# Tuning a minibinder against O-demethylpuromycin-O-methyltransferase

The target was bacterial O-demethylpuromycin-O-methyltransferase.

Target sequence: MDDTPHAASTLAPTAAPQEPPPHVTLIQMATAAWVSRLVYAAARLDLADHLAPGPRSAEDLAVPLGLHAPSLHRFMRCLASLGVLAEQAGQRFALTALGEALKTGAPGSARATILTIGSPWFAGAFDDIAYSLQTGRTAFEKAQGVPLFDYLGRHPDEASLFSETMVGFHGREPPAVAEAYDFSTFGTVVDVGGATGNLIAAILARHEGPRGILFDRPHVVADAPALLAERRVQARVAIEAGDFFETVPAGGDAYVLSHVIHDWSEEQCLTILRHVRKAMQPDGRLLLVEMVLPAGDTPHPGKVLDMVMLVLPGGQERTEEEYRQLLAKAGFRLTRVIPTSSDVSIVEATPGT

Starting binder: MKYSREDYRRMFRSFMYGALLLANAERVLRRLLDSDDEDDVEEDRRLLRSFLNYMSKEELKAMVRRYEKKNGGNSEKFEEFLRELDDDDDD

This is the structural model for those sequences.
Amino acid sequence: MDDTPHAASTLAPTAAPQEPPPHVTLIQMATAAWVSRLVYAAARLDLADHLAPGPRSAEDLAVPLGLHAPSLHRFMRCLASLGVLAEQAGQRFALTALGEALKTGAPGSARATILTIGSPWFAGAFDDIAYSLQTGRTAFEKAQGVPLFDYLGRHPDEASLFSETMVGFHGREPPAVAEAYDFSTFGTVVDVGGATGNLIAAILARHEGPRGILFDRPHVVADAPALLAERRVQARVAIEAGDFFETVPAGGDAYVLSHVIHDWSEEQCLTILRHVRKAMQPDGRLLLVEMVLPAGDTPHPGKVLDMVMLVLPGGQERTEEEYRQLLAKAGFRLTRVIPTSSDVSIVEATPGT
Amino acid sequence: MKYSREDYRRMFRSFMYGALLLANAERVLRRLLDSDDEDDVEEDRRLLRSFLNYMSKEELKAMVRRYEKKNGGNSEKFEEFLRELDDDDDD
């Protein structure tokens, strides 16, 4: 309940706002789930698209949507109270600027994101987060019987929904990584798990000295020759197919693992890292290209992302100290964490004594 | 499938991080405004630049300016960020 500040006329405007009591804050967090479901329902109904031509009443929309008109009116009234719609004369509702962001294909549209997060396979896995907390295994695989990316392969409609959102999300990371670290001192840079070679290509394009080895599974590197030729670095990159759980190419001066470590369990990570340790030159460098979480209680979206990873695809996000401990178990000494202009940092390590 | 399994894994993670970053936009802006530590300010600027992976430069500038206006007008930290963002443009 707000108070009129008459008695506090000397109160400085820059004073921190009074926070709600803790129980109020927690209840607000919990009831946000109701708002999330309402916004999901609006997206599922394509409500914003039906309102794009202009203001409409629930009676206008009930027939094409196959809905109960009085309930739809109550729903639209609720969305208006949330700022998604604006009520007008004649019980009509119009889109607000916020509501425009629910339209299919609108610039900056949130529709695909809302539909993905609210989908039965995504939200349902989160309903059983306790399983993941008890076991360290994904609630998704428990619910669906298969790992997430096998499921998405079997359900192309679900996969296309979030991949449509990511059209145009392209590797700002490879140039950012190549810029943030001086690779020019290495003779050979090994890109372990480097997929089609975007990162090694960016490194070699920026640094004239090194040669590259691109290492990944046979079917993964199949498209690498085309990418490397397009980037005009094909003469400097050897493509080697294999399984980093079995071996990695020997004799490299720098070993780069981009988005590899966060995918695997600690035991699996140690297997990979021990192969790298054995394969590298004595004065070599290990470079992990990963998001590095801030220490302590500092808010960061990656800390919630880590919970998404636990529940759905598996894997984890780590702090610098967690990386230090993991690396030490594999015979490496973490030397630096180097920020890039992207979401990732470079975790640099050397062989330990 | 149009992309490899590894591509979809990276896309999923990036997609989820982007959703979480956007959901926390006001907290990111508040932290940048309130931070007194030079290292924290630089971290917060880097986090704010991450929005360019998920929105246009014009959208980011508009978001910053809208937040600045809501919170009592010009902030030197935000104006410095906006200048840096403009300086990244090709001349």

Every structure and outcome here came from a computer prediction of the interface, and none was measured.

## Helix 1 near target Phe169 and Arg217

Step 1 changed binder Ser14 to His. The serine only grazed target Met166 and Phe169. The predicted effect was positive, and this variant became the running best. His14 packed against both residues, probably because its ring spanned a gap that serine was too short to fill.

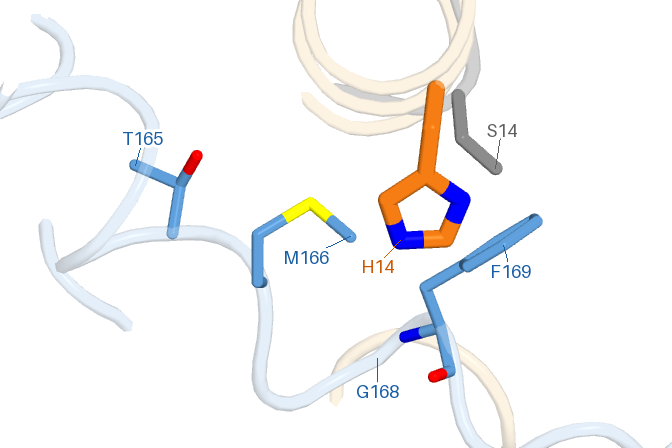
Ser14 to His, with the old side chain gray, the new one orange, and target Thr165, Met166, Gly168 and Phe169 blue. These views use one predicted model apiece and draw its polar contacts as dashes; the text goes by what most predictions agree on, which may be fewer bonds.

Step 2 changed binder Glu6 to Lys, reversing a charge that had paired with target Arg217. Predicted binding was essentially unchanged, so Glu6 stayed. The lysine formed a salt bridge with target Asp216 and a hydrogen bond to the backbone of target Gly193. With opposite charges side by side on the target, one pairing apparently substituted for the other.

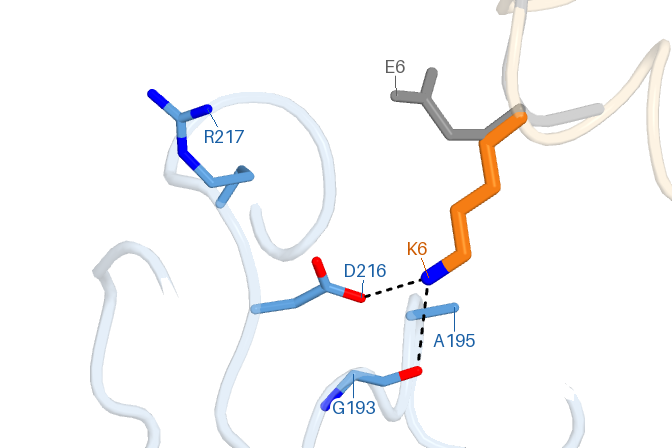
Glu6 to Lys beside target Gly193, Asp216 and Arg217.

## The hydrophobic face and neighboring helix 2

Step 3 combined binder Leu20 to Tyr with Ser50 to Arg. Leu20 had rested against target Val304 and Leu305, while Ser50 hydrogen-bonded to target Asp343. The pair was predicted to destabilize the complex severely and was dropped. The binder could no longer be placed reliably. Either larger side chain may have crowded the interface.

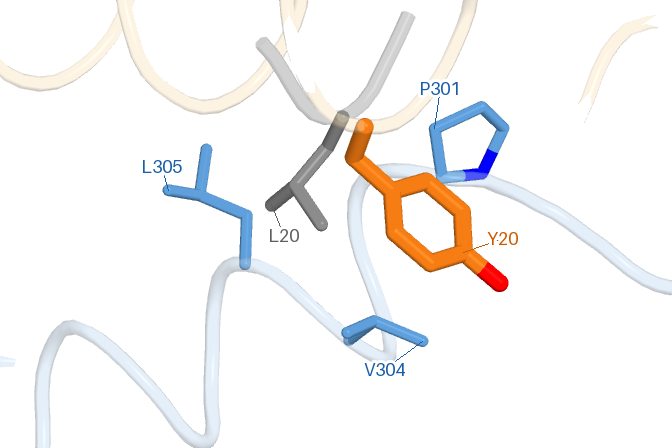
Leu20 to Tyr near target Pro301, Val304 and Leu305.

Step 4 changed binder Phe12 to Ile and Leu20 to Ser. Phe12 had sat in a hydrophobic pocket that included target Phe122, Phe149, Phe162 and Val308, and Leu20 lay on target Val304 and Leu305. This variant was predicted to bind far worse and was discarded. No dependable binding arrangement emerged. Both replacements removed nonpolar surface, a plausible cause, though their effects could not be separated.

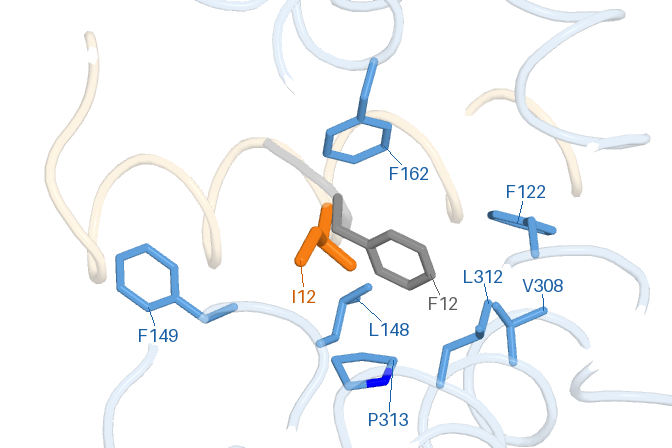
Phe12 to Ile among target Phe122, Phe149, Phe162 and Val308.

Step 5 paired binder Leu20 to Gln, at the same nonpolar patch, with Arg46 to Gln. Arg46 had leaned on target Pro339 and hydrogen-bonded to target Ser345 and the backbones of Ser342 and Val344. The predicted effect was strongly negative, and neither replacement was kept. The modelled complex was too uncertain for contacts to be read. Burying an amide at position 20 or shortening the hydrogen-bond donor at 46 could each have been costly.

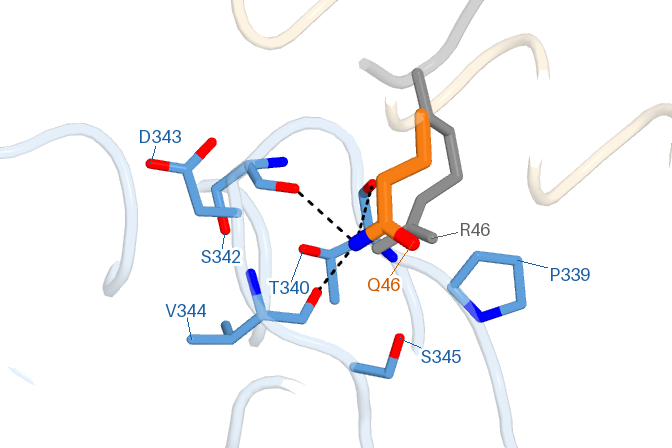
Arg46 to Gln alongside target Pro339, Ser342, Val344 and Ser345.

Step 6 changed only binder Leu20 to Met, again opposite target Val304 and Leu305. It was expected to hurt badly, so leucine remained. Once more the binder had no trustworthy position, and this time a single replacement was responsible. Hydrophobicity alone seemed insufficient here, perhaps because the longer, flexible methionine had an unsuitable shape.

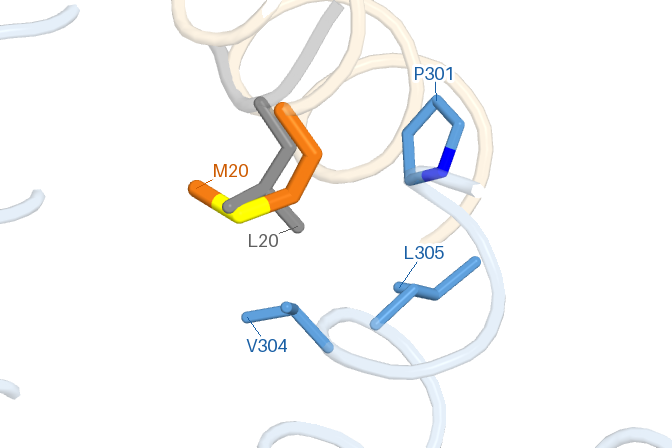
Leu20 to Met facing target Pro301, Val304 and Leu305.

Step 7 changed binder Leu20 to Ile, on that same patch, and Glu43 to Met, where the glutamate had just brushed target His300. Together they were predicted to stabilize the complex, and both entered the running best. Ile20 kept the leucine's contacts and added target Pro301, while Met43 settled against target Pro294 and His300. Either could have supplied the gain. Still, the variants at position 20 were all consistent with a need for a compact, branched, nonpolar side chain.

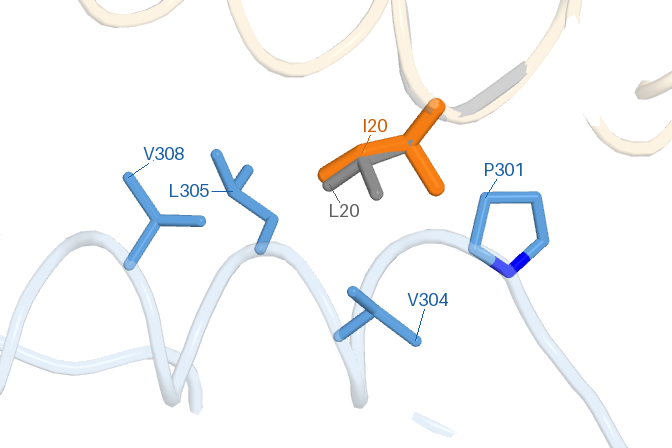
Leu20 to Ile with target Pro301, Val304, Leu305 and Val308.

## The rim and the binder's tail

Step 8 changed binder Arg31 to Ile and Arg49 to His. Arg31 had lain against target Pro299, and Arg49 had only a glancing contact with target Ser341. The design was predicted to bind worse, so both arginines stayed. The new side chains touched the same partners, and although binder Phe15 lost its contact with target Met166, the contacts offered no clear explanation.

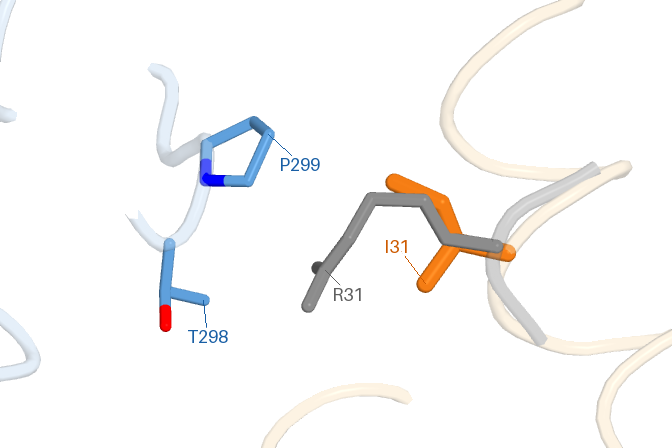
Arg31 to Ile next to target Thr298 and Pro299.

Step 9 changed binder Asp89 to Pro, in helix 4, where the aspartate made no lasting contact with the target. The predicted effect was neutral, and the running best stood. Proline made no lasting contact either. It can disrupt a helix, but so near the chain's end that probably mattered little to the interface.

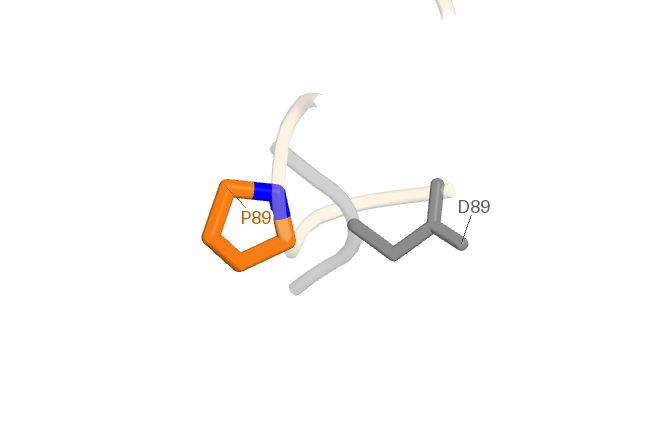
Asp89 to Pro, with no target residue close enough to be drawn.

## Around target His262, Arg172 and Gly193

Step 10 combined binder Arg13 to Tyr with Asn53 to Asp. On the target, Arg13 had formed a salt bridge with Glu317, hydrogen-bonded to His262 and packed against His262, Leu305 and Met309. Asn53 had scarcely reached target Arg172 and Asp343. The combination was expected to help, and both replacements were carried forward.

Tyr13 preserved the packing, added target His259 and hydrogen-bonded to Glu317, so an aromatic ring with a polar tip seemed to suit this mixed pocket. Asp53 nestled against target Phe169, Gly171 and Arg172 and hydrogen-bonded to the Arg172 backbone, despite lying near the like-charged target Asp343. Both sites gained partners, and neither could be credited alone.

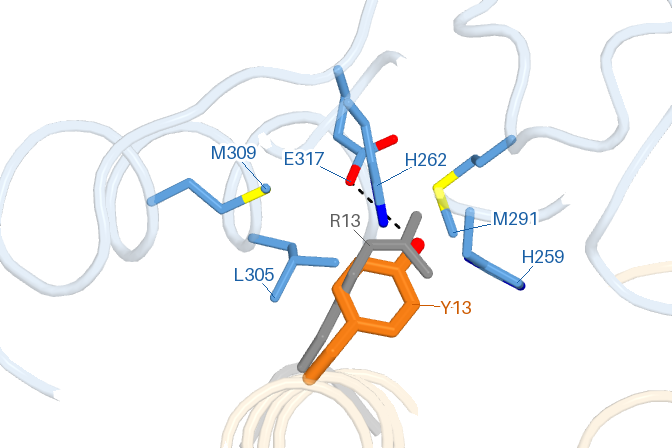
Arg13 to Tyr among target His259, His262, Leu305, Met309 and Glu317.

Step 11 changed binder Arg10 to Lys. The arginine had hydrogen-bonded to the backbone of target Gly193. The variant was predicted to bind about equally well and was not adopted. Lys10 lost that bond and merely skimmed target Ala195, which suggested that the bond contributed little.

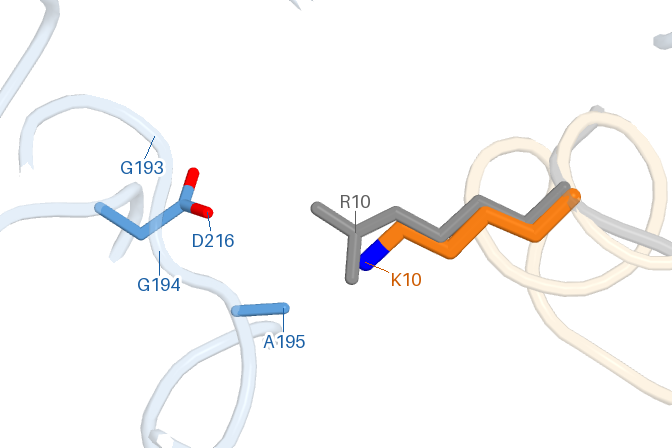
Arg10 to Lys near target Gly193, Ala195 and Asp216.

## The binder's N-terminus and other edge positions

Step 12 changed binder Arg5 to Asp and Asn24 to Met. Arg5 had packed against target Phe149 and formed a salt bridge with target Asp150, whereas Asn24 had no consistent partner. The predicted effect was negative, and the pair was set aside. Asp5 lost both interactions and put a negative charge beside Asp150, while Met24 gained packing on target Pro299, His300 and Pro301. The cost at position 5 may have outweighed any benefit at 24.

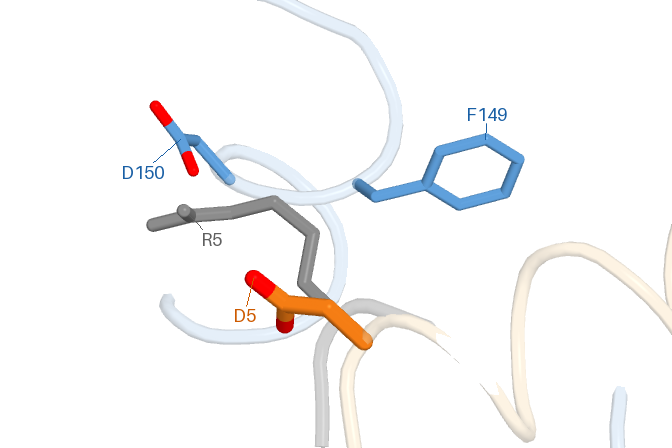
Arg5 to Asp opposite target Phe149 and Asp150.

Step 13 paired binder Ser4 to Asn with Arg5 to Asp. Ser4 had lightly touched target His219, and Arg5 had engaged target Phe149 and Asp150. These replacements were predicted to destabilize the complex greatly, leaving the running best in place. No reliable docking geometry remained. Charge repulsion probably contributed again, and the steeper decline than in step 12 could have reflected either Asn4 or the absence of Met24.

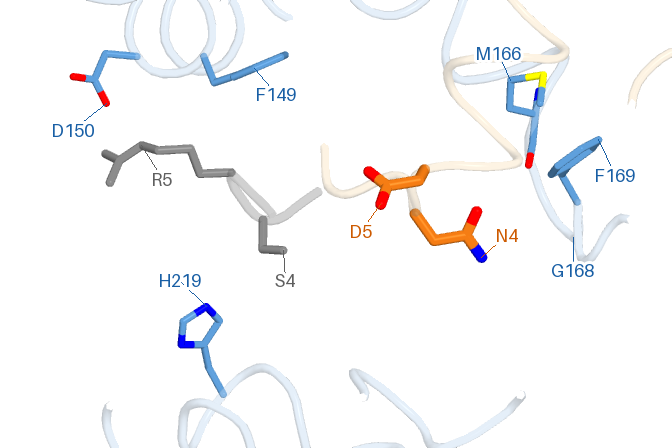
Ser4 to Asn and Arg5 to Asp, overlaid on the earlier design's pose, with target Phe149, Asp150 and His219.

Step 14 combined binder Ser4 to Asn with Arg10 to Lys, altering the faint contact with target His219 and the bond to target Gly193. This variant was predicted to bind much worse and was rejected. Asn4 found no steady partner, Lys10 moved onto target Phe169, and binder Arg5 and Tyr8 lost their packing on target Phe149. Because Lys10 alone had been neutral, the result implicated Asn4, by itself or in combination. Serine may have capped the start of helix 1 in a way that asparagine did not reproduce.

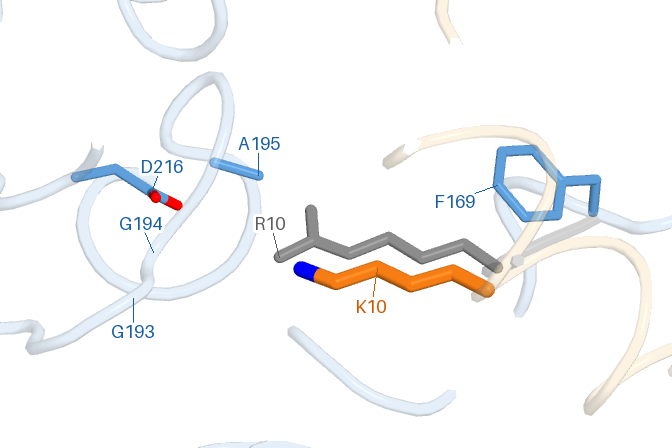
Arg10 to Lys with target Phe169, Gly193, Ala195 and Asp216.

Step 15 changed binder Lys2 to His and Leu52 to Phe. Lys2 had formed a salt bridge with target Glu164, and Leu52 had rested on target Arg172. The pair was expected to hurt greatly and was not retained. His2 made no stable contact, Phe52 only grazed target His170, and binder Tyr8 and Phe12 lost some packing. Giving up either edge contact might have loosened the central helix.

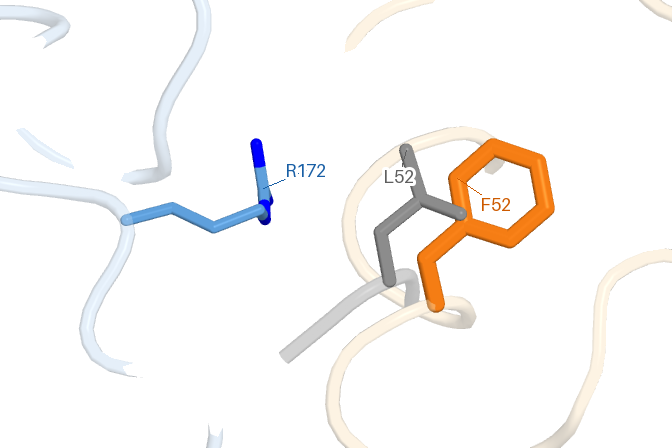
Leu52 to Phe beside target Arg172.

## The interface as a whole

The best design overall came from step 10 and was predicted to bind far better than the start. It carried Arg13 to Tyr, Ser14 to His, Leu20 to Ile, Glu43 to Met and Asn53 to Asp.

Final binder: MKYSREDYRRMFYHFMYGAILLANAERVLRRLLDSDDEDDVEMDRRLLRSFLDYMSKEELKAMVRRYEKKNGGNSEKFEEFLRELDDDDDD

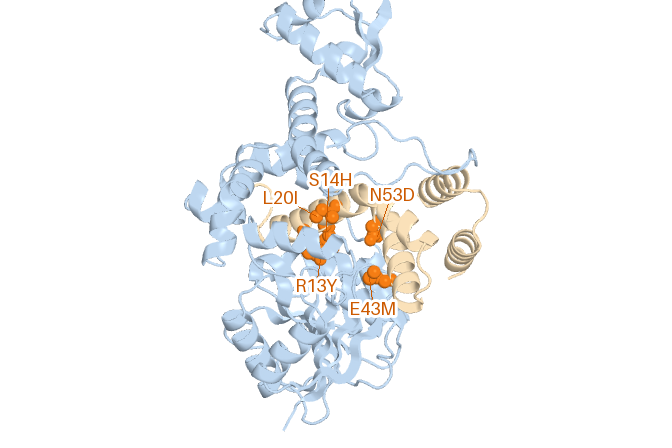
The whole final complex, with the target pale blue, the binder pale orange and side chains that differ from the start as orange spheres.

The predictions favored a binder built around a hydrophobic face on helix 1. Binder Tyr8, Met11, Phe12, Phe15 and Met16 covered the region around target Phe122, Phe149 and Phe162, while binder Tyr17 and a branched aliphatic residue at 20 met target Pro301 and Leu305. Histidine was favored at binder position 14. Tyrosine at 13, methionine at 43 and aspartate at 53 were also favored, though each only as part of a pair.

Around that core, the predictions favored keeping positive charges at binder positions 2 and 5, opposite target Glu164 and Asp150, along with binder Ser4, Leu52 and the hydrogen-bonding Arg46. They argued most directly against methionine at 20 and, next, asparagine at 4. Paired replacements also cautioned against polar or aromatic residues at 20, a smaller side chain at 12 and an acid at 5.